# Changing a minibinder against a YkgJ family cysteine cluster protein

The surface covered by the binder ran from a glycine-rich loop bearing a tryptophan, past short strands carrying arginines, to a helical region that mixed hydrophobic and charged side chains. It belongs to a YkgJ family cysteine cluster protein from a Deltaproteobacteria bacterium. All structures and binding effects here are computed estimates that only experiments could confirm.

Target sequence: MKAFECKMCGECCWGRGISVSEKEIKRIADFLGIKEEDFKRQYCVLNRDRYELKTKESGYCVFLKKSEKGKICAIHPVKPDICKKWPFFKSIVSDRHEWRIAMDACPGINRNCSFEDFVKQAIDEYPELYS

Starting minibinder, 85 residues: QLFRLRFRVRPRRSKSDEREYRRRVERALRFLREEFGVEPRTLRRIRRLLLEAYDRGYQAALRRRRDGRYVVQVFRGDDLKSVIV

Structure prediction before any mutation:
Amino acid sequence: MKAFECKMCGECCWGRGISVSEKEIKRIADFLGIKEEDFKRQYCVLNRDRYELKTKESGYCVFLKKSEKGKICAIHPVKPDICKKWPFFKSIVSDRHEWRIAMDACPGINRNCSFEDFVKQAIDEYPELYS
Amino acid sequence: QLFRLRFRVRPRRSKSDEREYRRRVERALRFLREEFGVEPRTLRRIRRLLLEAYDRGYQAALRRRRDGRYVVQVFRGDDLKSVIV
Repeated sequence: MKAFECKMCGECCWGRGISVSEKEIKRIADFLGIKEEDFKRQYCVLNRDRYELKTKESGYCVFLKKSEKGKICAIHPVKPDICKKWPFFKSIVSDRHEWRIAMDACPGINRNCSFEDFVKQAIDEYPELYS
Repeated sequence: QLFRLRFRVRPRRSKSDEREYRRRVERALRFLREEFGVEPRTLRRIRRLLLEAYDRGYQAALRRRRDGRYVVQVFRGDDLKSVIV
């Protein structure tokens, strides 16, 4: 039984200004078959000194798309590293309080698993970060 | 049935952007007071956290928990902090 498994609810794509590095911009632009300049103009906003992915008026990321099986990222194979890591952020993995709050928003976090089970999965998936 | 509000820092920080952000904050606080009877001390704490997020260039979200308390989440990337108020 996994302590986290994505349920394609799309809620992790709400309310976040997803920062993208130059490497990530290149990776995503290459996947989409467009130039980096065009990707920045079409899909990013500059927030102070950082590029962030655009959001729709609803607050959801521009790449969140509805499908028959749920809501899925249109750039899933090359999504930003921060999106790949959700919910295994250091702030969440290190704090039972943050884990409970994340669980309120993310149905993929299994209520029947303990925090220790959650941390174990984080270590298994990101051994360089948490072991 | 979670109550949720999102406070984004606009791409360009200007005096008009700051005024608009403050207006959105005050509108949200008025809603909380009128619809849920939130105490003035709690409203002041929420205001402080949201204005600090603006100053630091962080995103913020205000959520109502099942127990009726509010959480302010402040984040930039995976730098996330949640405060129950």

The binder's first and third strands lay against the target loop spanning W14 to G17. Its P11 and R13 reached the region around target R48, while its stretch from D78 to I84 followed the target from I82 to I101. Each step was made on the current lead, the best design up to that point.

## Step 1: Q59->E

Binder Q59 sat in a loop against target G17. With glutamate there, the design came out far behind in the prediction and could not be placed reliably. Since the two side chains are similar in shape, charge was the likely problem, perhaps through repulsion from nearby target E52.

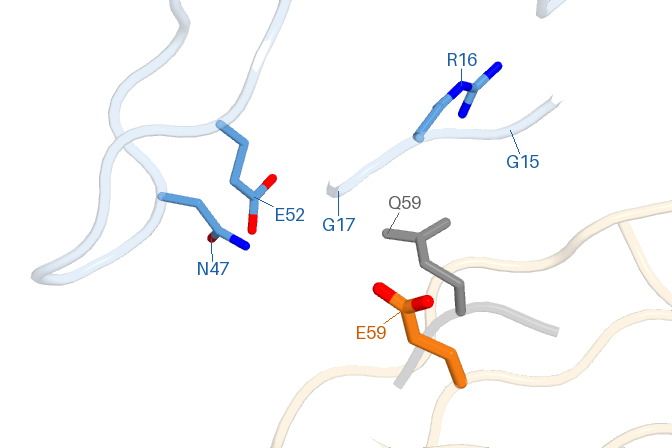
Q59->E, with the old side chain in gray, the new one in orange and target residues, including G17 and E52, in blue. Here and below, any dashes link polar atoms that lie close in one sampled model; the description keeps to bonds found in a majority of the models.

## Step 2: P11->R

The binder's loop residue P11 rested on target V45 and L46. Arginine left predicted binding about the same and was not kept. It only grazed target N47 and D49, and binder R6 and R13 each lost a contact, suggesting that the proline's packing was dispensable here.

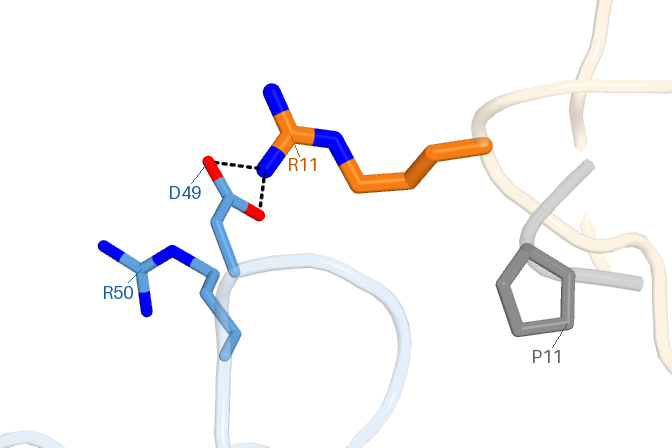
P11->R near target D49 and R50, with the old binder overlaid on the new pose.

## Step 3: F75->E

F75, in the binder's third strand, lay over target G15 and R16. Glutamate was predicted to weaken binding greatly, and no dependable complex emerged. An aromatic ring can cover the exposed backbone at a glycine, whereas a carboxylate would probably pay heavily for shedding water there.

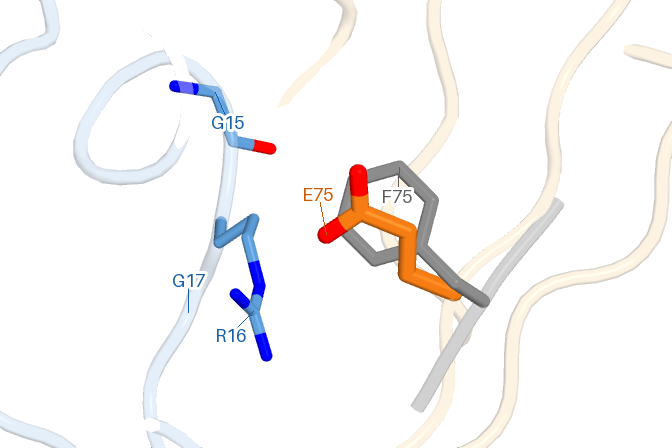
F75->E beside target G15, R16 and G17.

## Step 4: R4->Y, G77->M and D78->I

Binder R4, in the first strand, formed a salt bridge with target E11 and leaned on W14. In a binder loop, G77 skimmed target R16, I82 and F89, while D78 contacted I82 and F89 and paired with K85. The variant fell far behind in the prediction, its placement uncertain. Removing both salt bridges was a plausible cause, though no change was isolated.

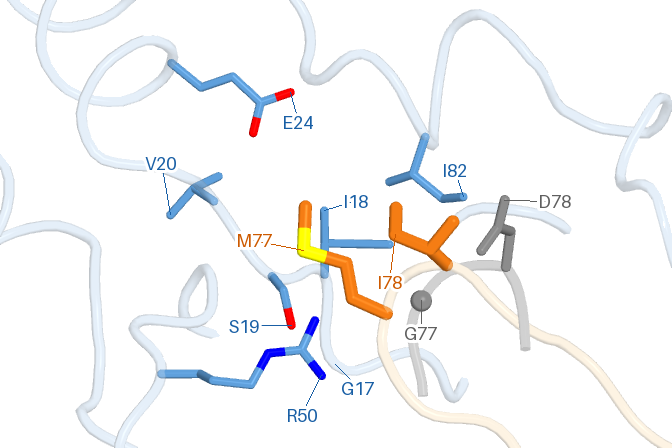
D78->I and G77->M near target S19, R50 and I82.

## Step 5: L5->I and L80->A

Binder L5, in the first strand, just reached target W14. L80, in the fourth, contacted target I92 and hydrogen-bonded through its backbone to S91. Together the changes were predicted to weaken binding sharply, leaving no credible arrangement. Alanine may have left a hydrophobic gap, but the isoleucine could also have contributed.

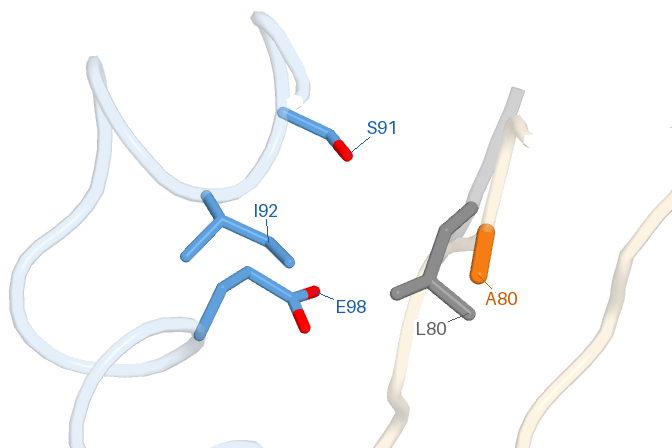
L80->A with target S91, I92 and E98.

## Step 6: L80->F

Here the binder leucine beside target S91 and I92 was changed alone. Phenylalanine came out far behind in the prediction, with no trustworthy placement. Hydrophobicity was evidently not enough, and the rigid ring may have been too large for the space.

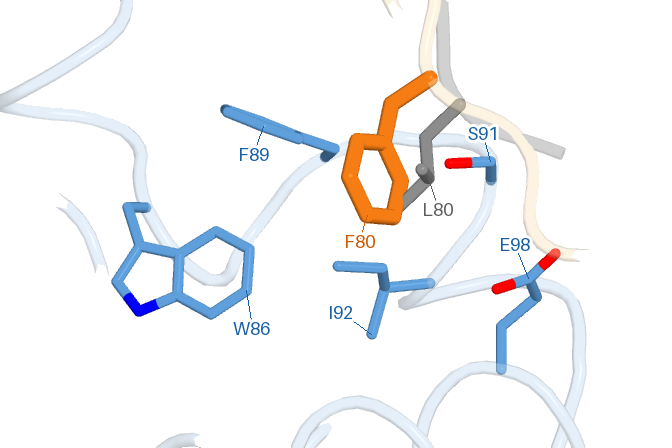
L80->F among target W86, F89, S91 and I92.

## Step 7: A61->P, R63->A and R66->L

In the binder's second strand, A61 and R63 brushed target W14, with R63 also near A105. The loop residue R66 sat close to the like charge of target R111. Predicted binding weakened greatly, and the complex was unresolved. Proline may have disrupted the strand, outweighing any relief of repulsion, but the effects could not be separated.

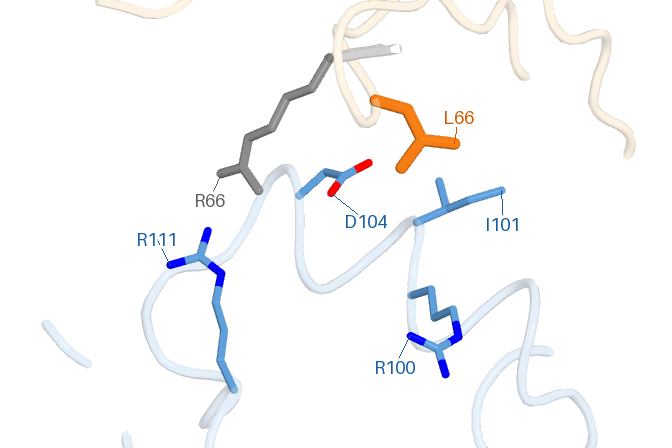
R66->L near target D104 and R111.

## Step 8: R4->Q and L80->V

These changes replaced binder R4, the partner of target E11 and W14, and shortened L80 beside target I92. The pair finished far behind in the prediction, without a reliable binding mode. The missing charge, the smaller hydrophobic side chain or both could have been responsible.

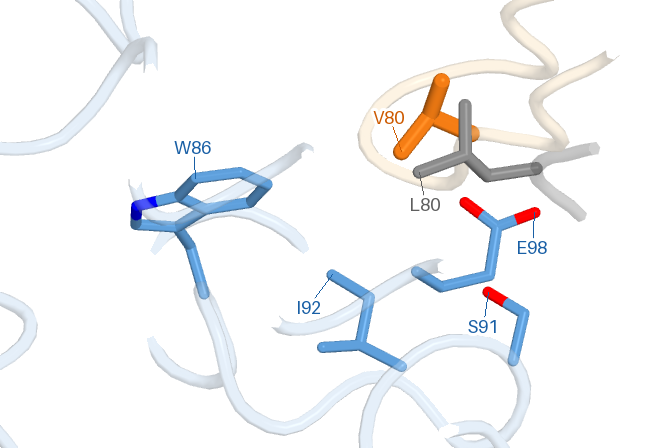
L80->V beside target W86, S91 and I92.

## Step 9: Y54->D, G57->M and S82->N

The backbone of binder Y54, in the second helix, bonded to target R48, and the loop residue G57 lightly touched N47 and R48. In the fourth strand, S82 held target E98 through backbone and side chain and contacted I101. The changes were predicted to weaken binding severely. No convincing complex remained to show why, although replacing two small residues could have caused crowding.

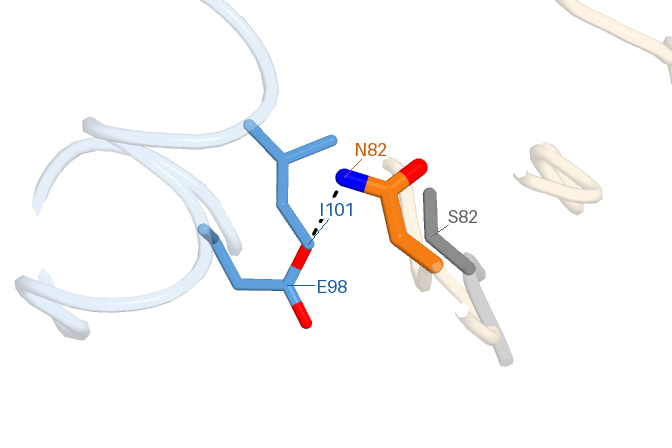
S82->N with target E98 and I101.

## Step 10: Q73->N and I84->L

Binder Q73, in the third strand, grazed target I101, while I84, in the fourth, lay against H97 and I101. Both changes were conservative, yet the variant came out far behind in the prediction and had no assured position. The old contacts did not explain so large a loss.

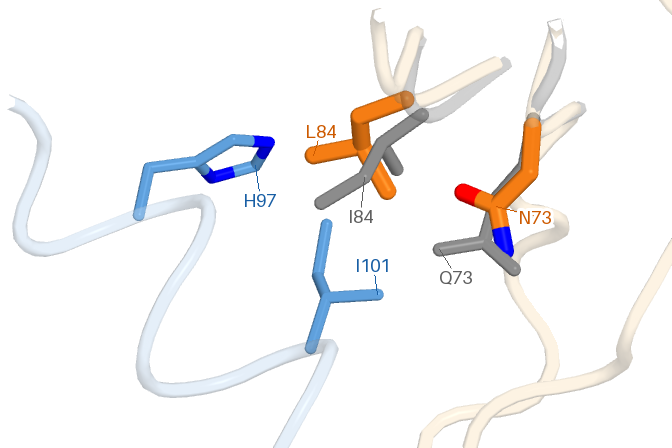
I84->L and Q73->N near target H97 and I101.

## Step 11: Y54->F

This change removed the hydroxyl from binder Y54, whose backbone bonded to target R48. Predicted binding was essentially unchanged, so the starting design remained the current lead. F54 made no consistent target contact, and binder R6, R13 and F75 each lost one. Neither the hydroxyl nor that backbone bond seemed essential in this setting.

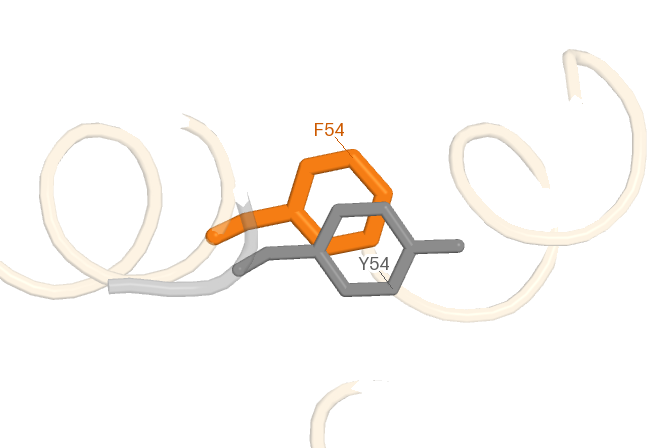
Y54->F, with no target residue close enough to be drawn.

## Step 12: R6->M, L80->I and I84->D

Binder R6, in the first strand, covered target W14 and G15 and bonded to the backbone of G59. L80 met target S91 and I92, and I84 met H97 and I101. The combination came out ahead in the prediction and became the current lead.

M6 settled against target W14, G15 and G59. I80 kept the S91 bond but now contacted F89, while D84 only skimmed H97 and I101. Binder R63 and R65 also gained packing against target W14 and I101, respectively. A better nonpolar fit seemed likely, though this step could not divide the credit.

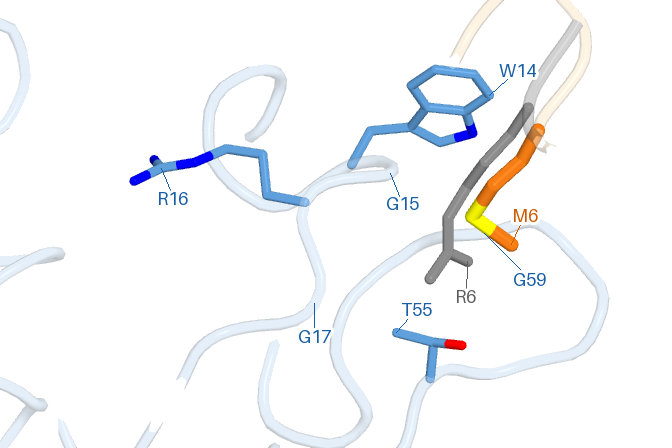
R6->M with target W14, G15 and G59.

## Step 13: R8->Q, G77->V and S82->A

In the current lead, the loop residue R8 formed a salt bridge with target E52, G77 brushed S19 and I82, and S82 bonded to H97 and E98 while touching I101. The changes were predicted to weaken binding greatly, and placement became unreliable. Losing the salt bridge or serine hydroxyl, or straining the glycine loop, could each have mattered.

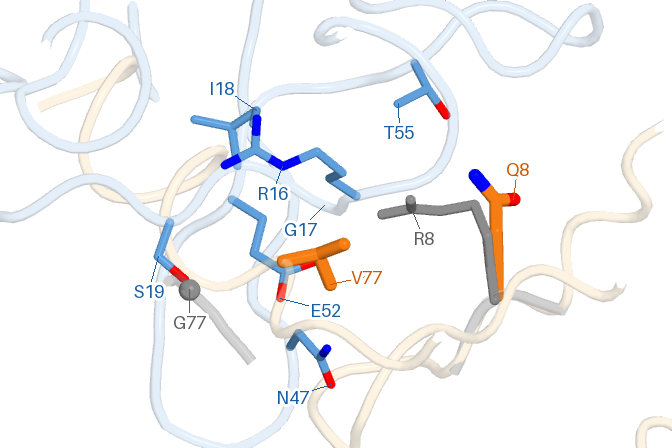
R8->Q and G77->V near target S19, E52 and T55.

## Step 14: L2->R and R8->K

Binder L2, in the terminal loop, had no persistent target contact, and R8 paired with target E52. These changes were predicted to strengthen binding, and both were carried forward. R2 just reached target D104, and K8 traded the salt bridge for light contact with T55 and K56. Target R50 gained packing from binder Y58 and was no longer close to binder R76. That rearrangement may have helped, since the new side chains' own contacts explained little.

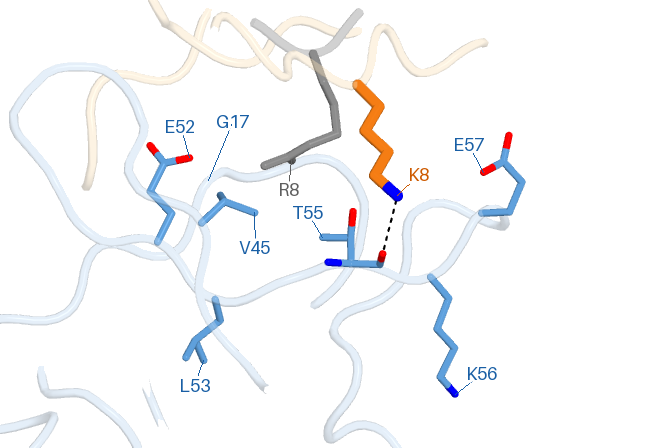
R8->K near target E52, T55 and K56.

## Step 15: D84->H

Binder D84 now rested against target H97. Histidine came out behind in the prediction, so aspartate stayed. H84 still contacted H97, but binder G57 and Y58 lost their hold on target R50. The local contacts offered no clear reason for that distant effect.

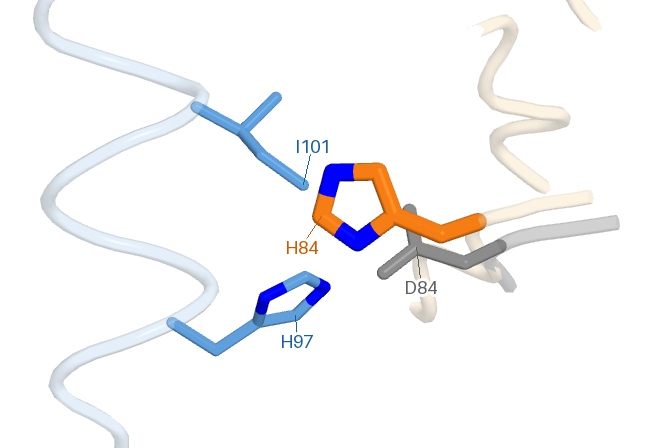
D84->H beside target H97 and I101.

## Step 16: Q59->N

Binder Q59 now lay against target R16 and G17 and hydrogen-bonded to E52. Asparagine was predicted to strengthen binding and joined the current lead. It bonded to the backbone of target G15 instead. Binder R10 and R56 gained backbone bonds to target R48 and R50, respectively, and P11 gained contact with V45. The shorter amide probably seated the loop better while avoiding the charge that glutamate had brought.

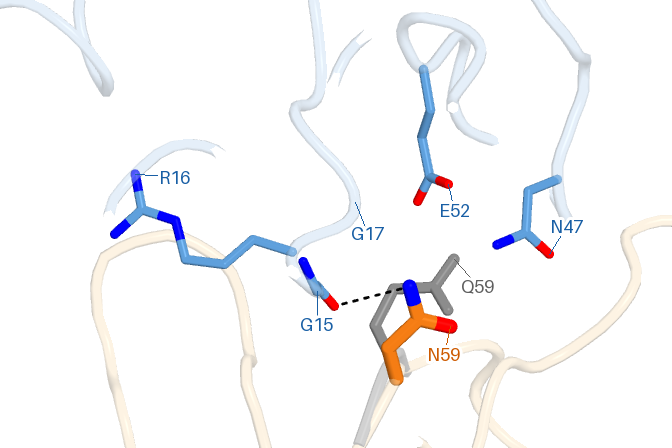
Q59->N with target G15, R16, G17 and E52.

## Step 17: M6->R

This change restored the original arginine where binder M6 covered target W14, G15 and G59. It came out behind in the prediction, and methionine was retained. R6 kept W14 and G15 and bonded to T55, but G59 packing disappeared and binder K8 lost its own bond to T55. Methionine itself thus appeared useful, perhaps because it covered the patch without competing with K8.

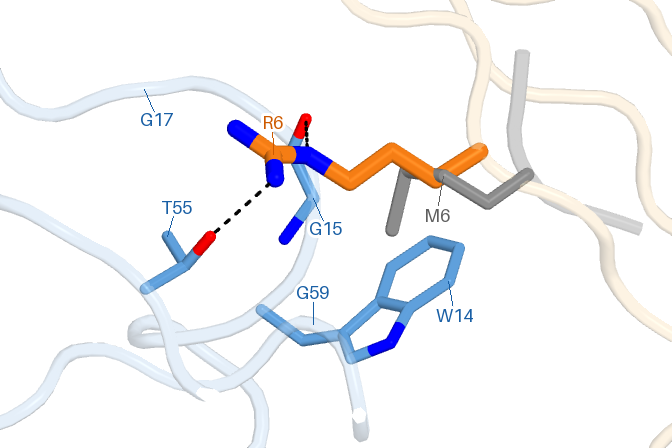
M6->R near target W14, G15, T55 and G59.

## Step 18: G77->Y and D78->E

Binder G77 lightly touched target I82 and F89. D78 contacted both, paired with K85 and made a backbone bond to S91. The changes were predicted to weaken binding greatly and were dropped. E78 kept all of aspartate's contacts and Y77 met target S19, but the binder shifted, and R4 lost target E11, W14 and Y60. The added bulk may have levered the first strand out of position.

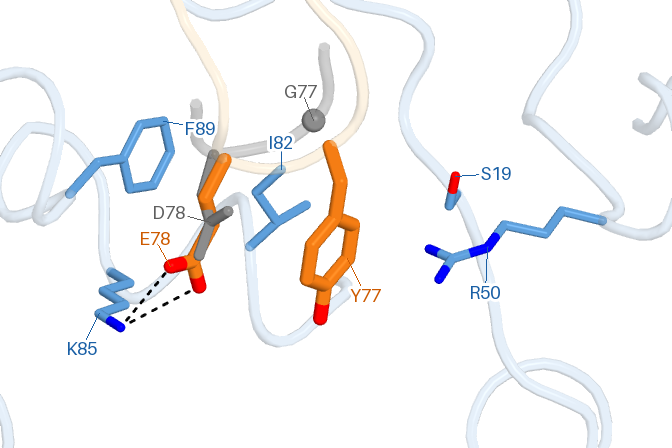
D78->E and G77->Y with target S19, I82, K85 and F89.

## Step 19: D55->R

Binder D55, in the second helix, bonded through its backbone to target R48. Arginine fell far behind in the prediction and was not kept. It found no stable partner, and binder R10 and Y54 also lost their backbone bonds to R48. Reversing the charge probably repelled that target arginine.

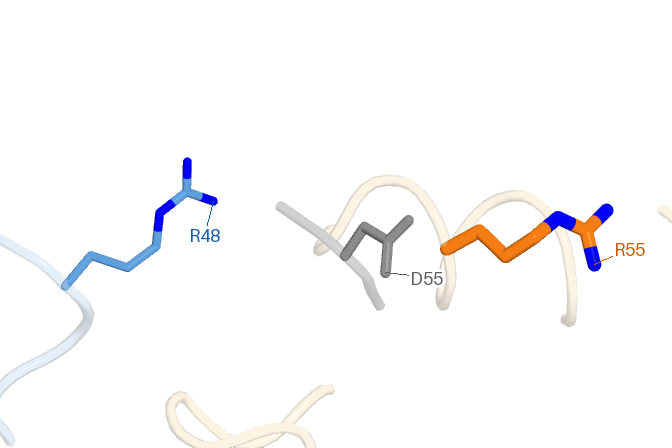
D55->R beside target R48.

## The resulting design

The best design came from step 16 and finished far ahead of the start in the prediction. It carried L2->R, R6->M, R8->K, Q59->N, L80->I and I84->D.

Final sequence: QRFRLMFKVRPRRSKSDEREYRRRVERALRFLREEFGVEPRTLRRIRRLLLEAYDRGYNAALRRRRDGRYVVQVFRGDDIKSVDV

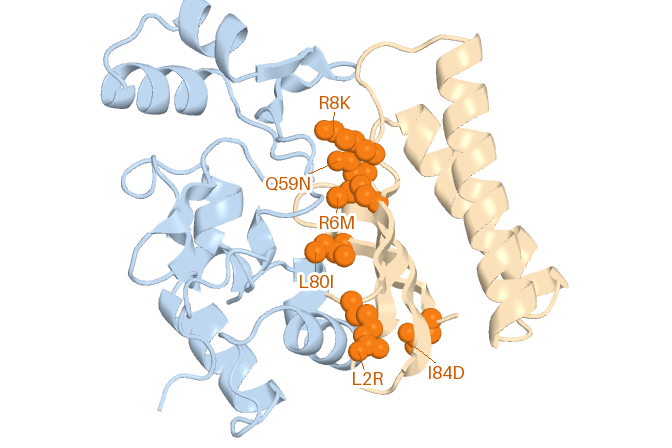
The whole final complex, with the target in pale blue, the binder in pale orange and side chains that differ from the start as orange spheres.

## What this target wants from a binder

Over the target loop from W14 to G17, the predictions favored uncharged side chains at three binder positions: methionine at 6, phenylalanine at 75 and a short amide at 59 that reached the G15 backbone. Glutamate at 59 or 75 was very costly. Beside these, binder R4 paired with target E11, and every variant that lost this pairing fared poorly, though always with other changes present.

Along the target's helical region, the favored design used D78 against K85, an aliphatic I80 against F89, a small hydroxyl at 82 for E98, and R65 against D104. Aspartate was preferred to histidine at 84. Around target R48 and R50, the modelled hydrogen bonds came from the binder's backbone, and aspartate at 55 did much better than arginine.

The predictions argued against an aromatic ring at 80 and a positive charge at 55. Less directly, because the evidence came from combined changes, they favored keeping glycine at 77 and keeping proline out of the second strand.